Mutating a minibinder against a Microbacterium universal stress protein

The surface that the binder covered lay on a universal stress protein from Microbacterium. It took in strands, a neighbouring helix and several loops, mixing hydrophobic side chains with histidines and arginines. All structures, and the direction of every change in binding, came from computation and were not checked by experiment.

Target sequence: MSERDKNAQPLYRRIIVGVDGSASATAALVHACRLADAFDAQLTVVTVWSVPIGYDGLVTGIDLERDARLAVDEIITAQTSTGDRERISIVTRAGAPAHELIAQSRSADLLVVGSRGRGGFAGLVMGSVSAQCAAHAACPVLVHHGSDVDGDTVPR

Starting binder, 63 residues: MKEKFILYLFPEEKFDDPKIIEGALELLEYFKENFGAISPESDELIKKLKSRRITIKENDENR

This is the structural model for those sequences.
């Protein structure tokens, strides 16, 4: 038993998680925080925002980047202790979510995503972002598939 | 109920990288220990990864 720990090495040093504000992505973030703590890994929270087609960034009263960051900060604060926060970075990117997450995966050991995002179709097992990440990421992809339980994870 | 996590190791050529295989096994065993029973799909993946690890070691010895 004691000799089995000879190969215990830090195999995950950089974990990234994609967040789009959906319940599925929030669950993925909660579990990514726990994984980063368990493996003593750096966690990068990637939120990707885009301007809807037909708007040239002129969105009165809305700062899309700032709103995305505030939402992520709120989740991290609720789900982590003070010590865990020094291992967490938040990265905000403009662009297409799957493309940005796949690009980020080239420098990561693990990519964590929820199974559905904000743009997912009802009845699909997996949204297009998570499916593209699972097919194309440069590192392993962990997908959180919450069947009937992914909507009730955050008591306040 | 049971949490459902599916680990995707894609493309399959990445199964030739022992670091990827060992990392995936470490992760799946972490879930098994910390979340109790895991899905039969995860047990099957553990078996596949262990078998792939043996195959890779045999290929390294034959190079």
């Amino acid at each position: 038993m004691s000799e089995r720990d000879k190969n215990a090495q830090p195999l995950y040093r950089r974990i990234i998680v994609g967040v789009d504000g959906s319940a599925s992505a929030t669950a993925a973030l909660v579990h990514a925080c726990r994984l980063a703590d368990a493996f003593d890994a750096q966690l990068t929270v990637v939120t990707v925002w885009s301007v809807p087609i037909g708007y040239d960034g002129l969105v009165t009263g809305i700062d899309l980047e700032r709103d995305a960051r505030l939402a992520v900060d709120e989740i991290i604060t609720a789900q982590t202790s003070t010590g865990d926060r020094e291992r967490i970075s938040i990265v905000t990117r403009a662009g297409a979510p799957a493309h940005e997450l796949i690009a980020q995966s080239r420098s990561a050991d693990l990519l964590v995503v929820g199974s559905r995002g904000r743009g997912g179709f009802a009845g699909l097992v997996m949204g297009s972002v998570s499916a593209q990440c699972a097919a194309h990421a440069a590192c392993p992809v962990l997908v959180h598939h919450g069947s009937d339980v992914d909507g009730d994870t955050v008591p306040r | 109920m049971k949490e459902k996590f599916i680990l995707y190791l894609f493309p399959e050529e990445k199964f030739d990288d022992p670091k990827i295989i060992e990392g995936a096994l470490e992760l799946l065993e972490y879930f098994k220990e910390n979340f109790g029973a895991i899905s039969p799909e995860s047990d099957e993946l553990i078996k596949k990864l262990k078998s792939r690890r043996i195959t890779i070691k045999e290929n390294d010895e034959n190079r």

The starting binder, our first running best, had no reliably predicted placement on the target. Each step applied several mutations to the running best, always on the binder.

Step 1. We began with isoleucine 6 to leucine and leucine 7 to phenylalanine in the strand, and leucine 27 to alanine in the helix. The calculation disfavored the set. Neither version had a dependable placement, so contacts could not explain why.

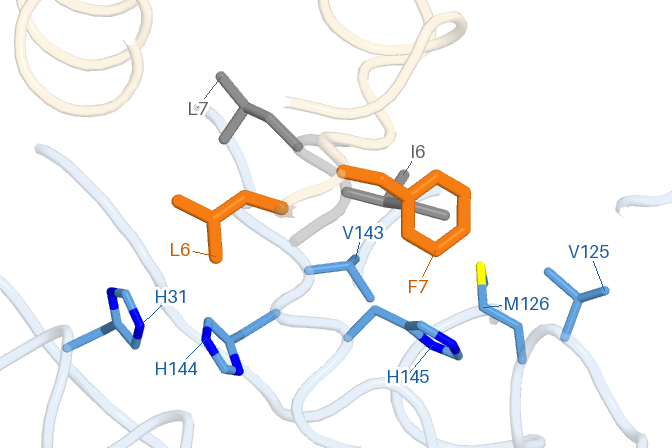
Isoleucine 6 to leucine and leucine 7 to phenylalanine near target Val143 and His145, with the old binder laid onto the new pose, old side chains gray, new ones orange and target residues blue. In every panel, a dashed line is a polar contact in that particular model; the text follows the consensus of the predictions, so the two can differ.

Step 2. Phenylalanine 5 to valine, phenylalanine 10 to leucine and tyrosine 30 to arginine came out behind in the prediction. Aromatic rings left the strand, a loop and the helix, but the binder's position remained too uncertain to say what they had touched.

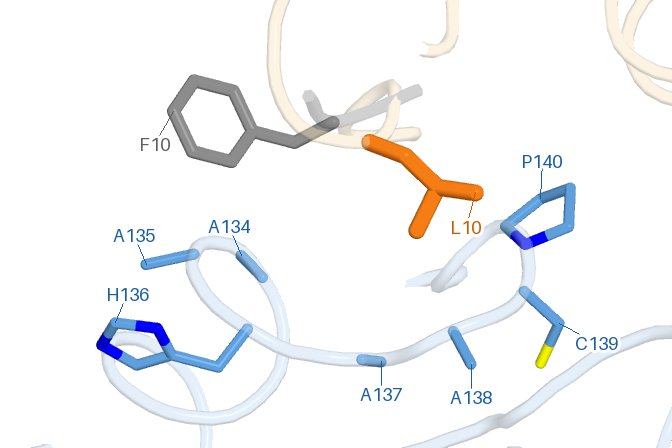
Phenylalanine 10 to leucine near target Ala134, Cys139 and Pro140.

Step 3. With isoleucine 6 to leucine, leucine 7 to methionine and leucine 27 to asparagine, the modelled interaction got weaker. The strand stayed hydrophobic while a helix position turned polar. Again there was no trustworthy interface to interpret.

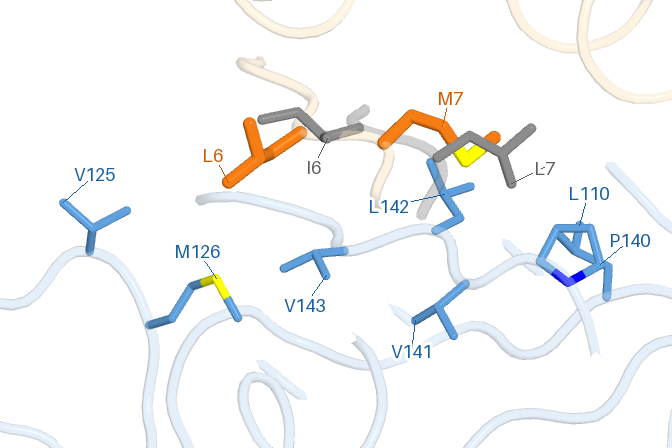
Isoleucine 6 to leucine and leucine 7 to methionine near target Met126, Leu142 and Val143.

Step 4. Isoleucine 6 to valine, phenylalanine 10 to asparagine and isoleucine 20 to valine left the prediction about level. Smaller side chains in the strand, loop and helix did not settle the binder, and the starting design stayed the running best.

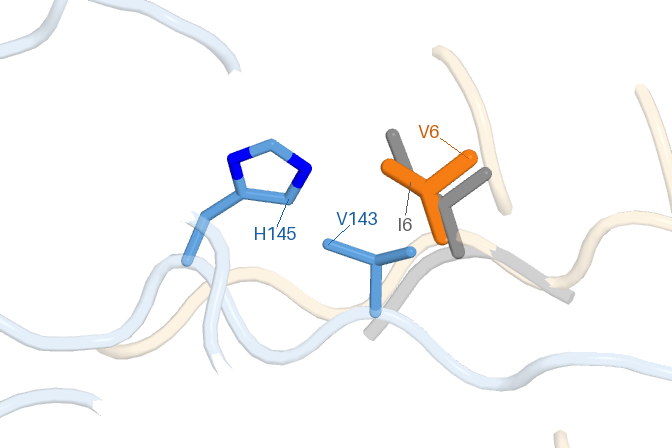
Isoleucine 6 to valine near target Val143 and His145.

Step 5. Next came leucine 9 to lysine, lysine 14 to tyrosine, glycine 23 to glutamine and tyrosine 30 to leucine, which the calculation disfavored. The strand gained a charge and the helix lost a ring, but without a credible placement the cause stayed open.

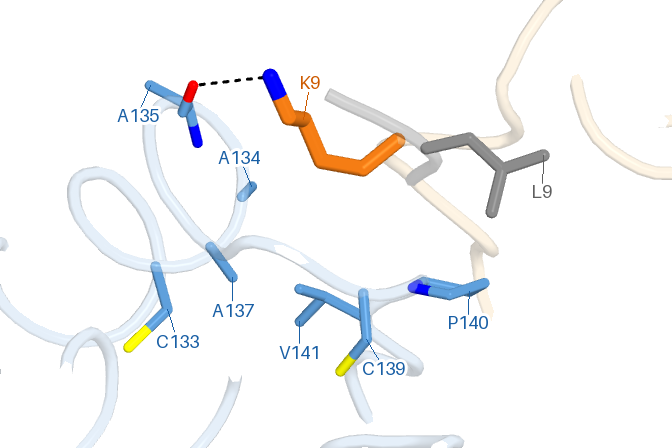
Leucine 9 to lysine near target Ala134, Cys139 and Val141.

Step 6. Glutamate 3 to leucine, lysine 4 to methionine and glutamate 26 to aspartate made little difference to the predicted binding. Contacts could now be read, however. The binder's Met4 formed a backbone hydrogen bond with target His145, its Asp26 rested against target Leu11, and its Leu3 found no lasting partner. The mutations were not kept.

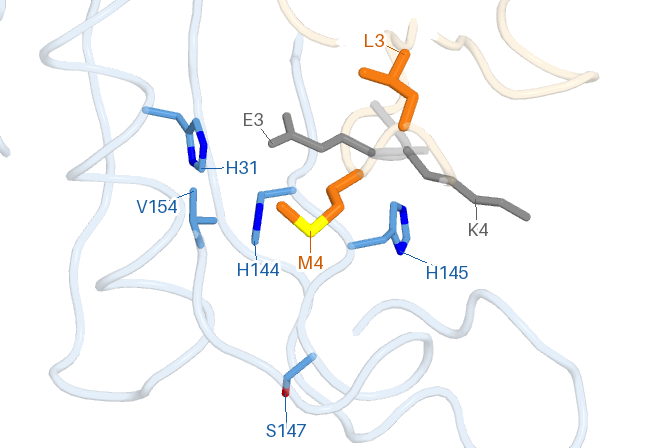
Lysine 4 to methionine and glutamate 3 to leucine near target His144 and His145.

Step 7. Tyrosine 8 to arginine, leucine 27 to alanine and tyrosine 30 to serine came out behind. All three replaced large hydrophobic or aromatic side chains. The binder's placement was uncertain before and after, leaving no contacts to account for the loss.

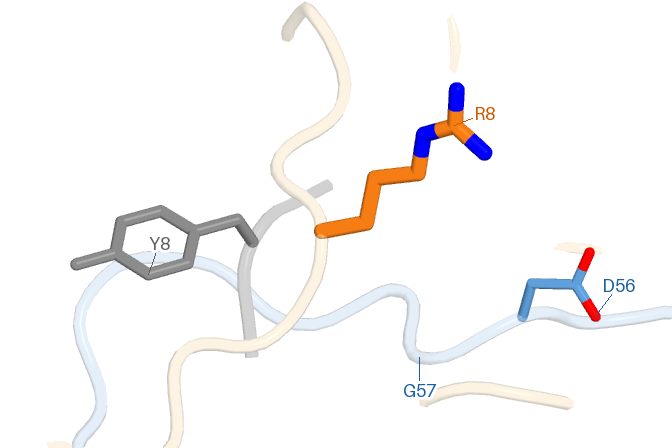
Tyrosine 8 to arginine near target Asp56 and Gly57, with the old binder laid onto the new pose.

Step 8. Phenylalanine 5 to tyrosine, leucine 7 to threonine, glycine 23 to alanine and phenylalanine 31 to glutamate came out far ahead in the prediction and became the running best. The previously unplaced binder now had a defined interface. Its Tyr5 and Thr7 made backbone hydrogen bonds with target His145 and Val143 respectively, as when one strand pairs with another. Both also formed further hydrogen bonds to that histidine, and the tyrosine lay against it. In the helix, Ala23 nestled against target Leu11 and Tyr12, with a backbone hydrogen bond to the latter, while Glu31 touched and hydrogen-bonded to target His31. Polar partners for the histidines plausibly helped, as may alanine's preference for helices, though no mutation could be credited alone.

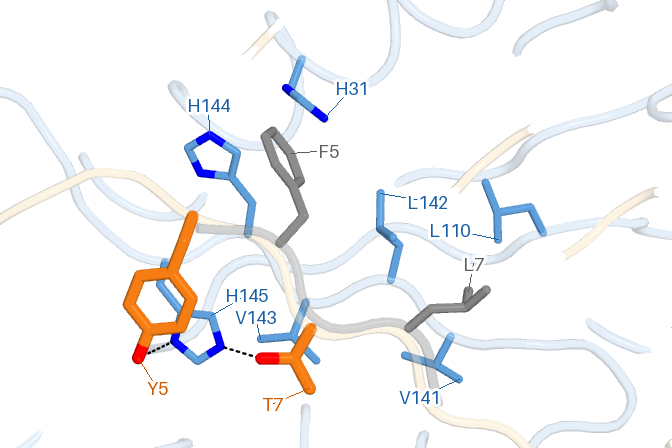
Phenylalanine 5 to tyrosine and leucine 7 to threonine beside target Val143, His144 and His145.

Step 9. After lysine 4 to threonine, tyrosine 8 to tryptophan and glutamate 22 to methionine, the modelled interaction got much weaker. The binder lost its defined placement. Its Lys4 had touched target Gly146, its Glu22 had only grazed target Leu11, and its Tyr8 had sat on target Pro140 and Leu142. The larger tryptophan may have fitted that spot poorly.

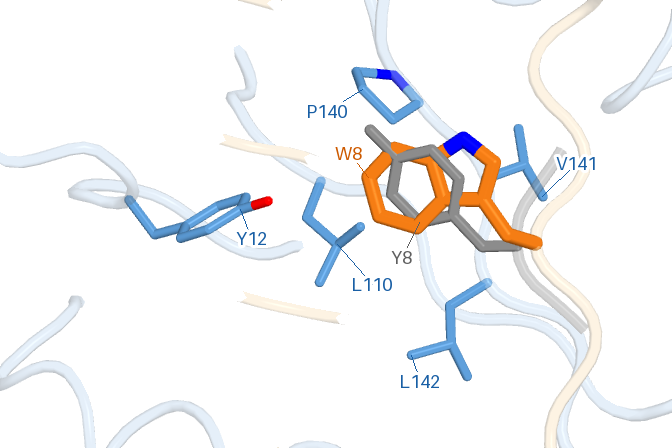
Tyrosine 8 to tryptophan near target Tyr12, Pro140 and Leu142.

Step 10. The calculation disfavored lysine 2 to asparagine, lysine 4 to proline and leucine 9 to alanine. The first removed a positive charge near target Arg116, and the proline still touched target Gly146. In the strand, Ala9 kept leucine's backbone bond to target Val141 and its contact with Ala134, but no longer reached target Met126. The binder's Phe10 also left target Cys139. The lost hydrophobic packing probably outweighed any relief from repulsion.

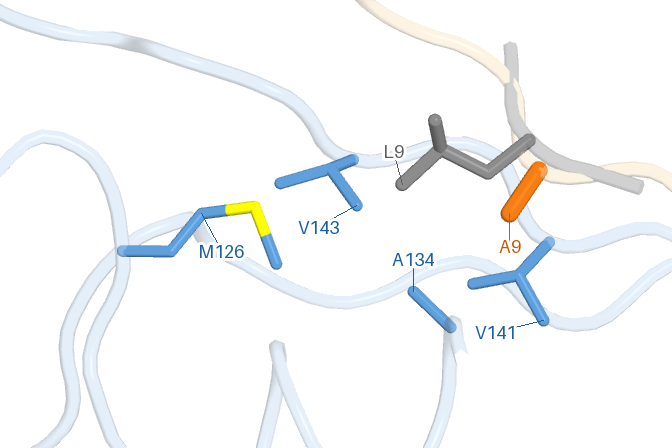
Leucine 9 to alanine beside target Met126, Ala134 and Val141.

Step 11. Threonine 7 to leucine, tyrosine 8 to phenylalanine, glutamate 26 to leucine and glutamate 31 to phenylalanine fell far behind in the prediction. No dependable placement survived. The binder's Thr7 and Glu31 had hydrogen-bonded to target His145 and His31, which their hydrocarbon replacements could not do through side chains. Its Glu26 had leaned on target Leu11 and Phe39, and its Tyr8 on Pro140 and Leu142. The result fitted a need for polar partners at the histidines without isolating it.

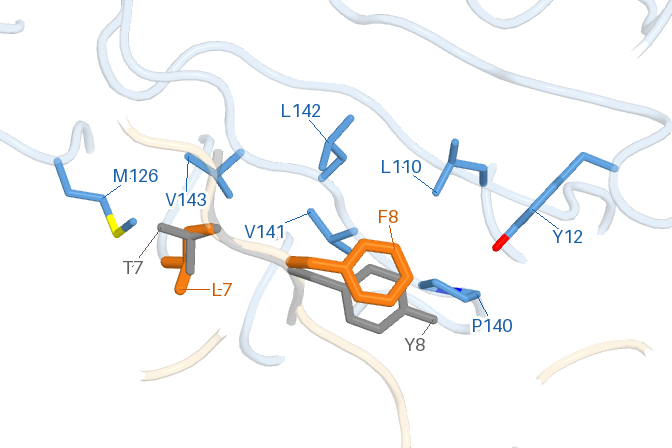
Tyrosine 8 to phenylalanine and threonine 7 to leucine near target Pro140, Leu142 and Val143.

Step 12. Lysine 14 to aspartate, lysine 19 to leucine and alanine 23 to leucine were strongly disfavored by the calculation. The interface could no longer be located reliably. The binder's Lys14 had lacked a steady partner, whereas its Lys19 had hydrogen-bonded to target Gln9. Its Ala23 had sat against target Leu11 and Tyr12, close enough for a backbone bond, so leucine may have been too bulky there.

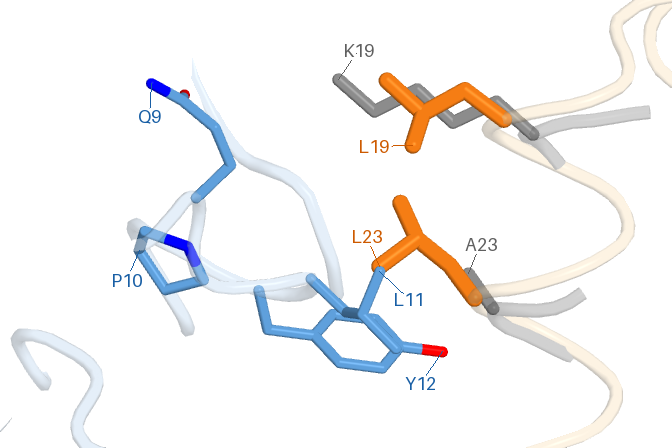
Alanine 23 to leucine and lysine 19 to leucine near target Gln9, Leu11 and Tyr12.

Step 13. With isoleucine 6 to valine, isoleucine 20 to alanine and phenylalanine 35 to methionine, the modelled interaction got stronger, giving a new running best. The mutated positions offered little explanation. Binder Val6 still met target His31, Leu142 and His144, binder Met35 still met target His31 and Arg34, and position 20 stayed out of contact. Elsewhere, binder Tyr8 gained a hydrogen bond to target Tyr12 and packing against Leu110, and binder Leu9 settled against target Val141, while binder Phe10 left target Cys139 and Pro140. The smaller side chains may have let the strand seat better.

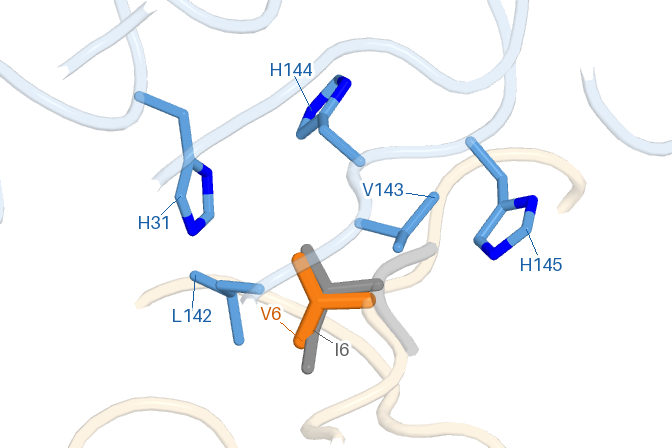
Isoleucine 6 to valine beside target His31, Leu142 and His144.

Step 14. Tyrosine 5 to alanine, valine 6 to threonine and glutamate 31 to arginine came out far behind. The placement became uncertain once more. The binder had lost the ring lying on target His145, gained a hydroxyl beside target Leu142, and swapped its acidic partner for target His31 for a long cation. Any of these could have hurt.

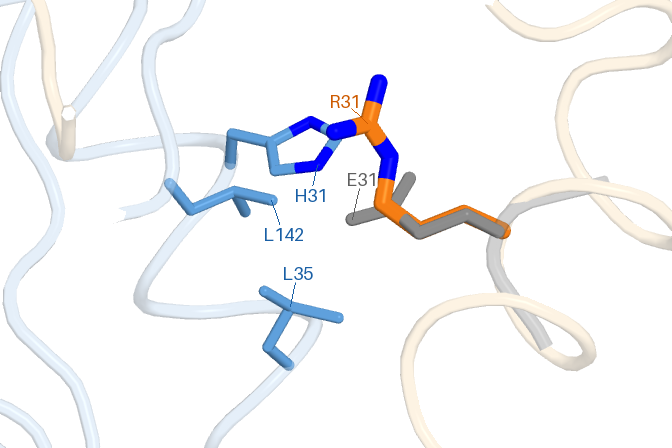
Glutamate 31 to arginine near target His31, Leu35 and Leu142, with the variant laid onto the earlier design's pose.

Step 15. Proline 11 to tryptophan, leucine 27 to methionine and methionine 35 to asparagine weakened the modelled interaction. Binder Trp11 kept the contact with target Pro140 but lost Cys139. Binder Met27 stayed on target Tyr12 and Phe39, trading Leu110 for Leu142, and the short, polar Asn35 let go of target His31 and Arg34. The whole binder shifted: its Tyr5 left target His145 for His31 and His144, its Val6 left target His31, and its Lys4 made a backbone bond with target Ser147. The new arrangement apparently did not make up for the old.

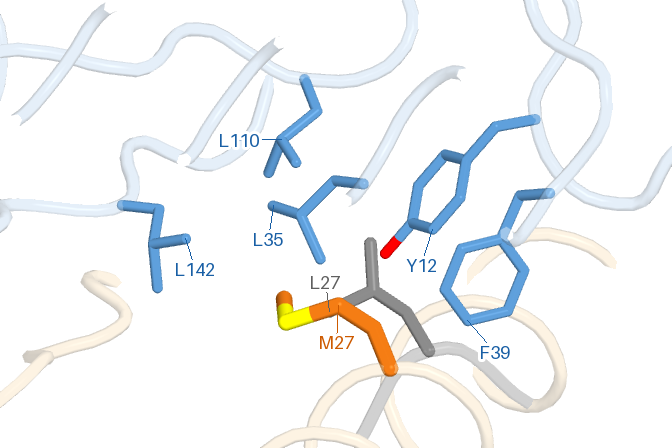
Leucine 27 to methionine beside target Tyr12, Phe39, Leu110 and Leu142.

Step 16. The calculation favored lysine 4 to proline, lysine 19 to asparagine and alanine 24 to serine, and this became the running best. The new residues did little directly. Pro4 gave up target Gly146 and brushed His144 and His145, Asn19 lost a faint contact with target Gln9, and Ser24 skimmed target Tyr12 and Pro140. But the binder's Glu3 now formed a salt bridge with target Arg116 and lay against His145 and Gly146. Proline's rigidity may have oriented that glutamate, although the same mutation in step 10, in different company, had brought no such bridge.

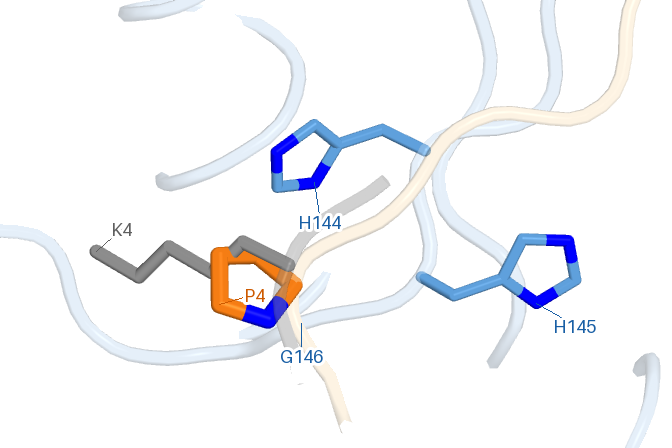
Lysine 4 to proline beside target His144, His145 and Gly146.

Step 17. Glutamate 3 to glutamine, tyrosine 5 to leucine, tyrosine 8 to histidine and tyrosine 30 to leucine were heavily disfavored by the calculation. Neutral Gln3 lost the bridge to target Arg116. Leu5 kept its backbone bond to target His145 but packed against His144 instead. His8 only brushed target Leu110, Pro140 and Leu142, where tyrosine had rested firmly. Leu30 kept target Phe39 but lost Leu35 and Ala38. Binder Met35 also left target His31 and Arg34. New packing by binder Leu27 on target Leu35 and Leu110 seemed too little to compensate.

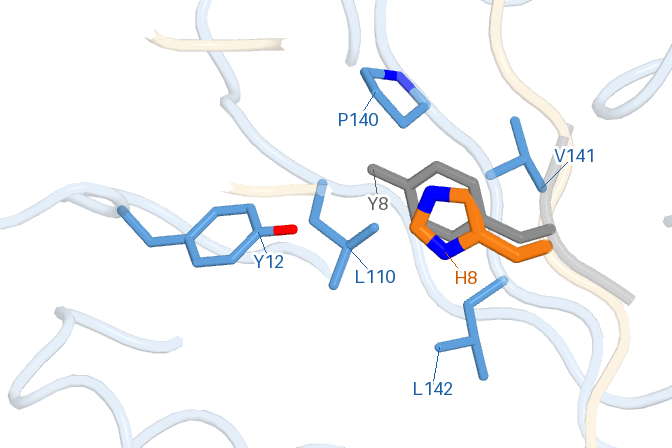
Tyrosine 8 to histidine beside target Leu110, Pro140 and Leu142.

The best design overall came from step 16 and carried the mutations of steps 8, 13 and 16. It came out far ahead of the start in the prediction, with a confidently modelled interface.

Final binder: MKEPYVTYLFPEEKFDDPNAIEASLELLEYEKENMGAISPESDELIKKLKSRRITIKENDENR

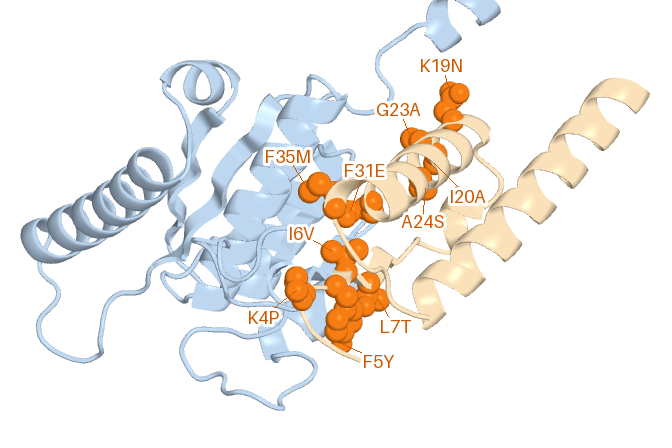
The final complex, with the target pale blue, the binder pale orange and side chains that differ from the start as orange spheres.

So what did this target want? Because mutations always came in groups, these preferences were inferences. The predictions favored a binder strand whose positions 5, 7 and 9 paired with the backbone of target His145, Val143 and Val141. Along it, they favored tyrosine at 5 and threonine at 7 for target His145, a compact hydrophobe at 6 for Leu142, tyrosine at 8 over Leu110 and Pro140, and leucine at 9 against Ala134. In the flanking loops, an acid at binder position 3 suited target Arg116, and proline at 11 suited Cys139 and Pro140.

On the binder's helix, the predictions favored a small alanine at 23 beside target Leu11 and Tyr12, with Glu26, Leu27 and Tyr30 covering the patch around target Phe39. They also favored glutamate at 31 for target His31, and a long hydrophobic side chain at 35 reaching target Arg34. They disfavored sets that added bulk at binder position 23, shortened 9 or 35, replaced the tyrosines at 5, 8 or 30, or took away the polar partners of the target's histidines and Arg116.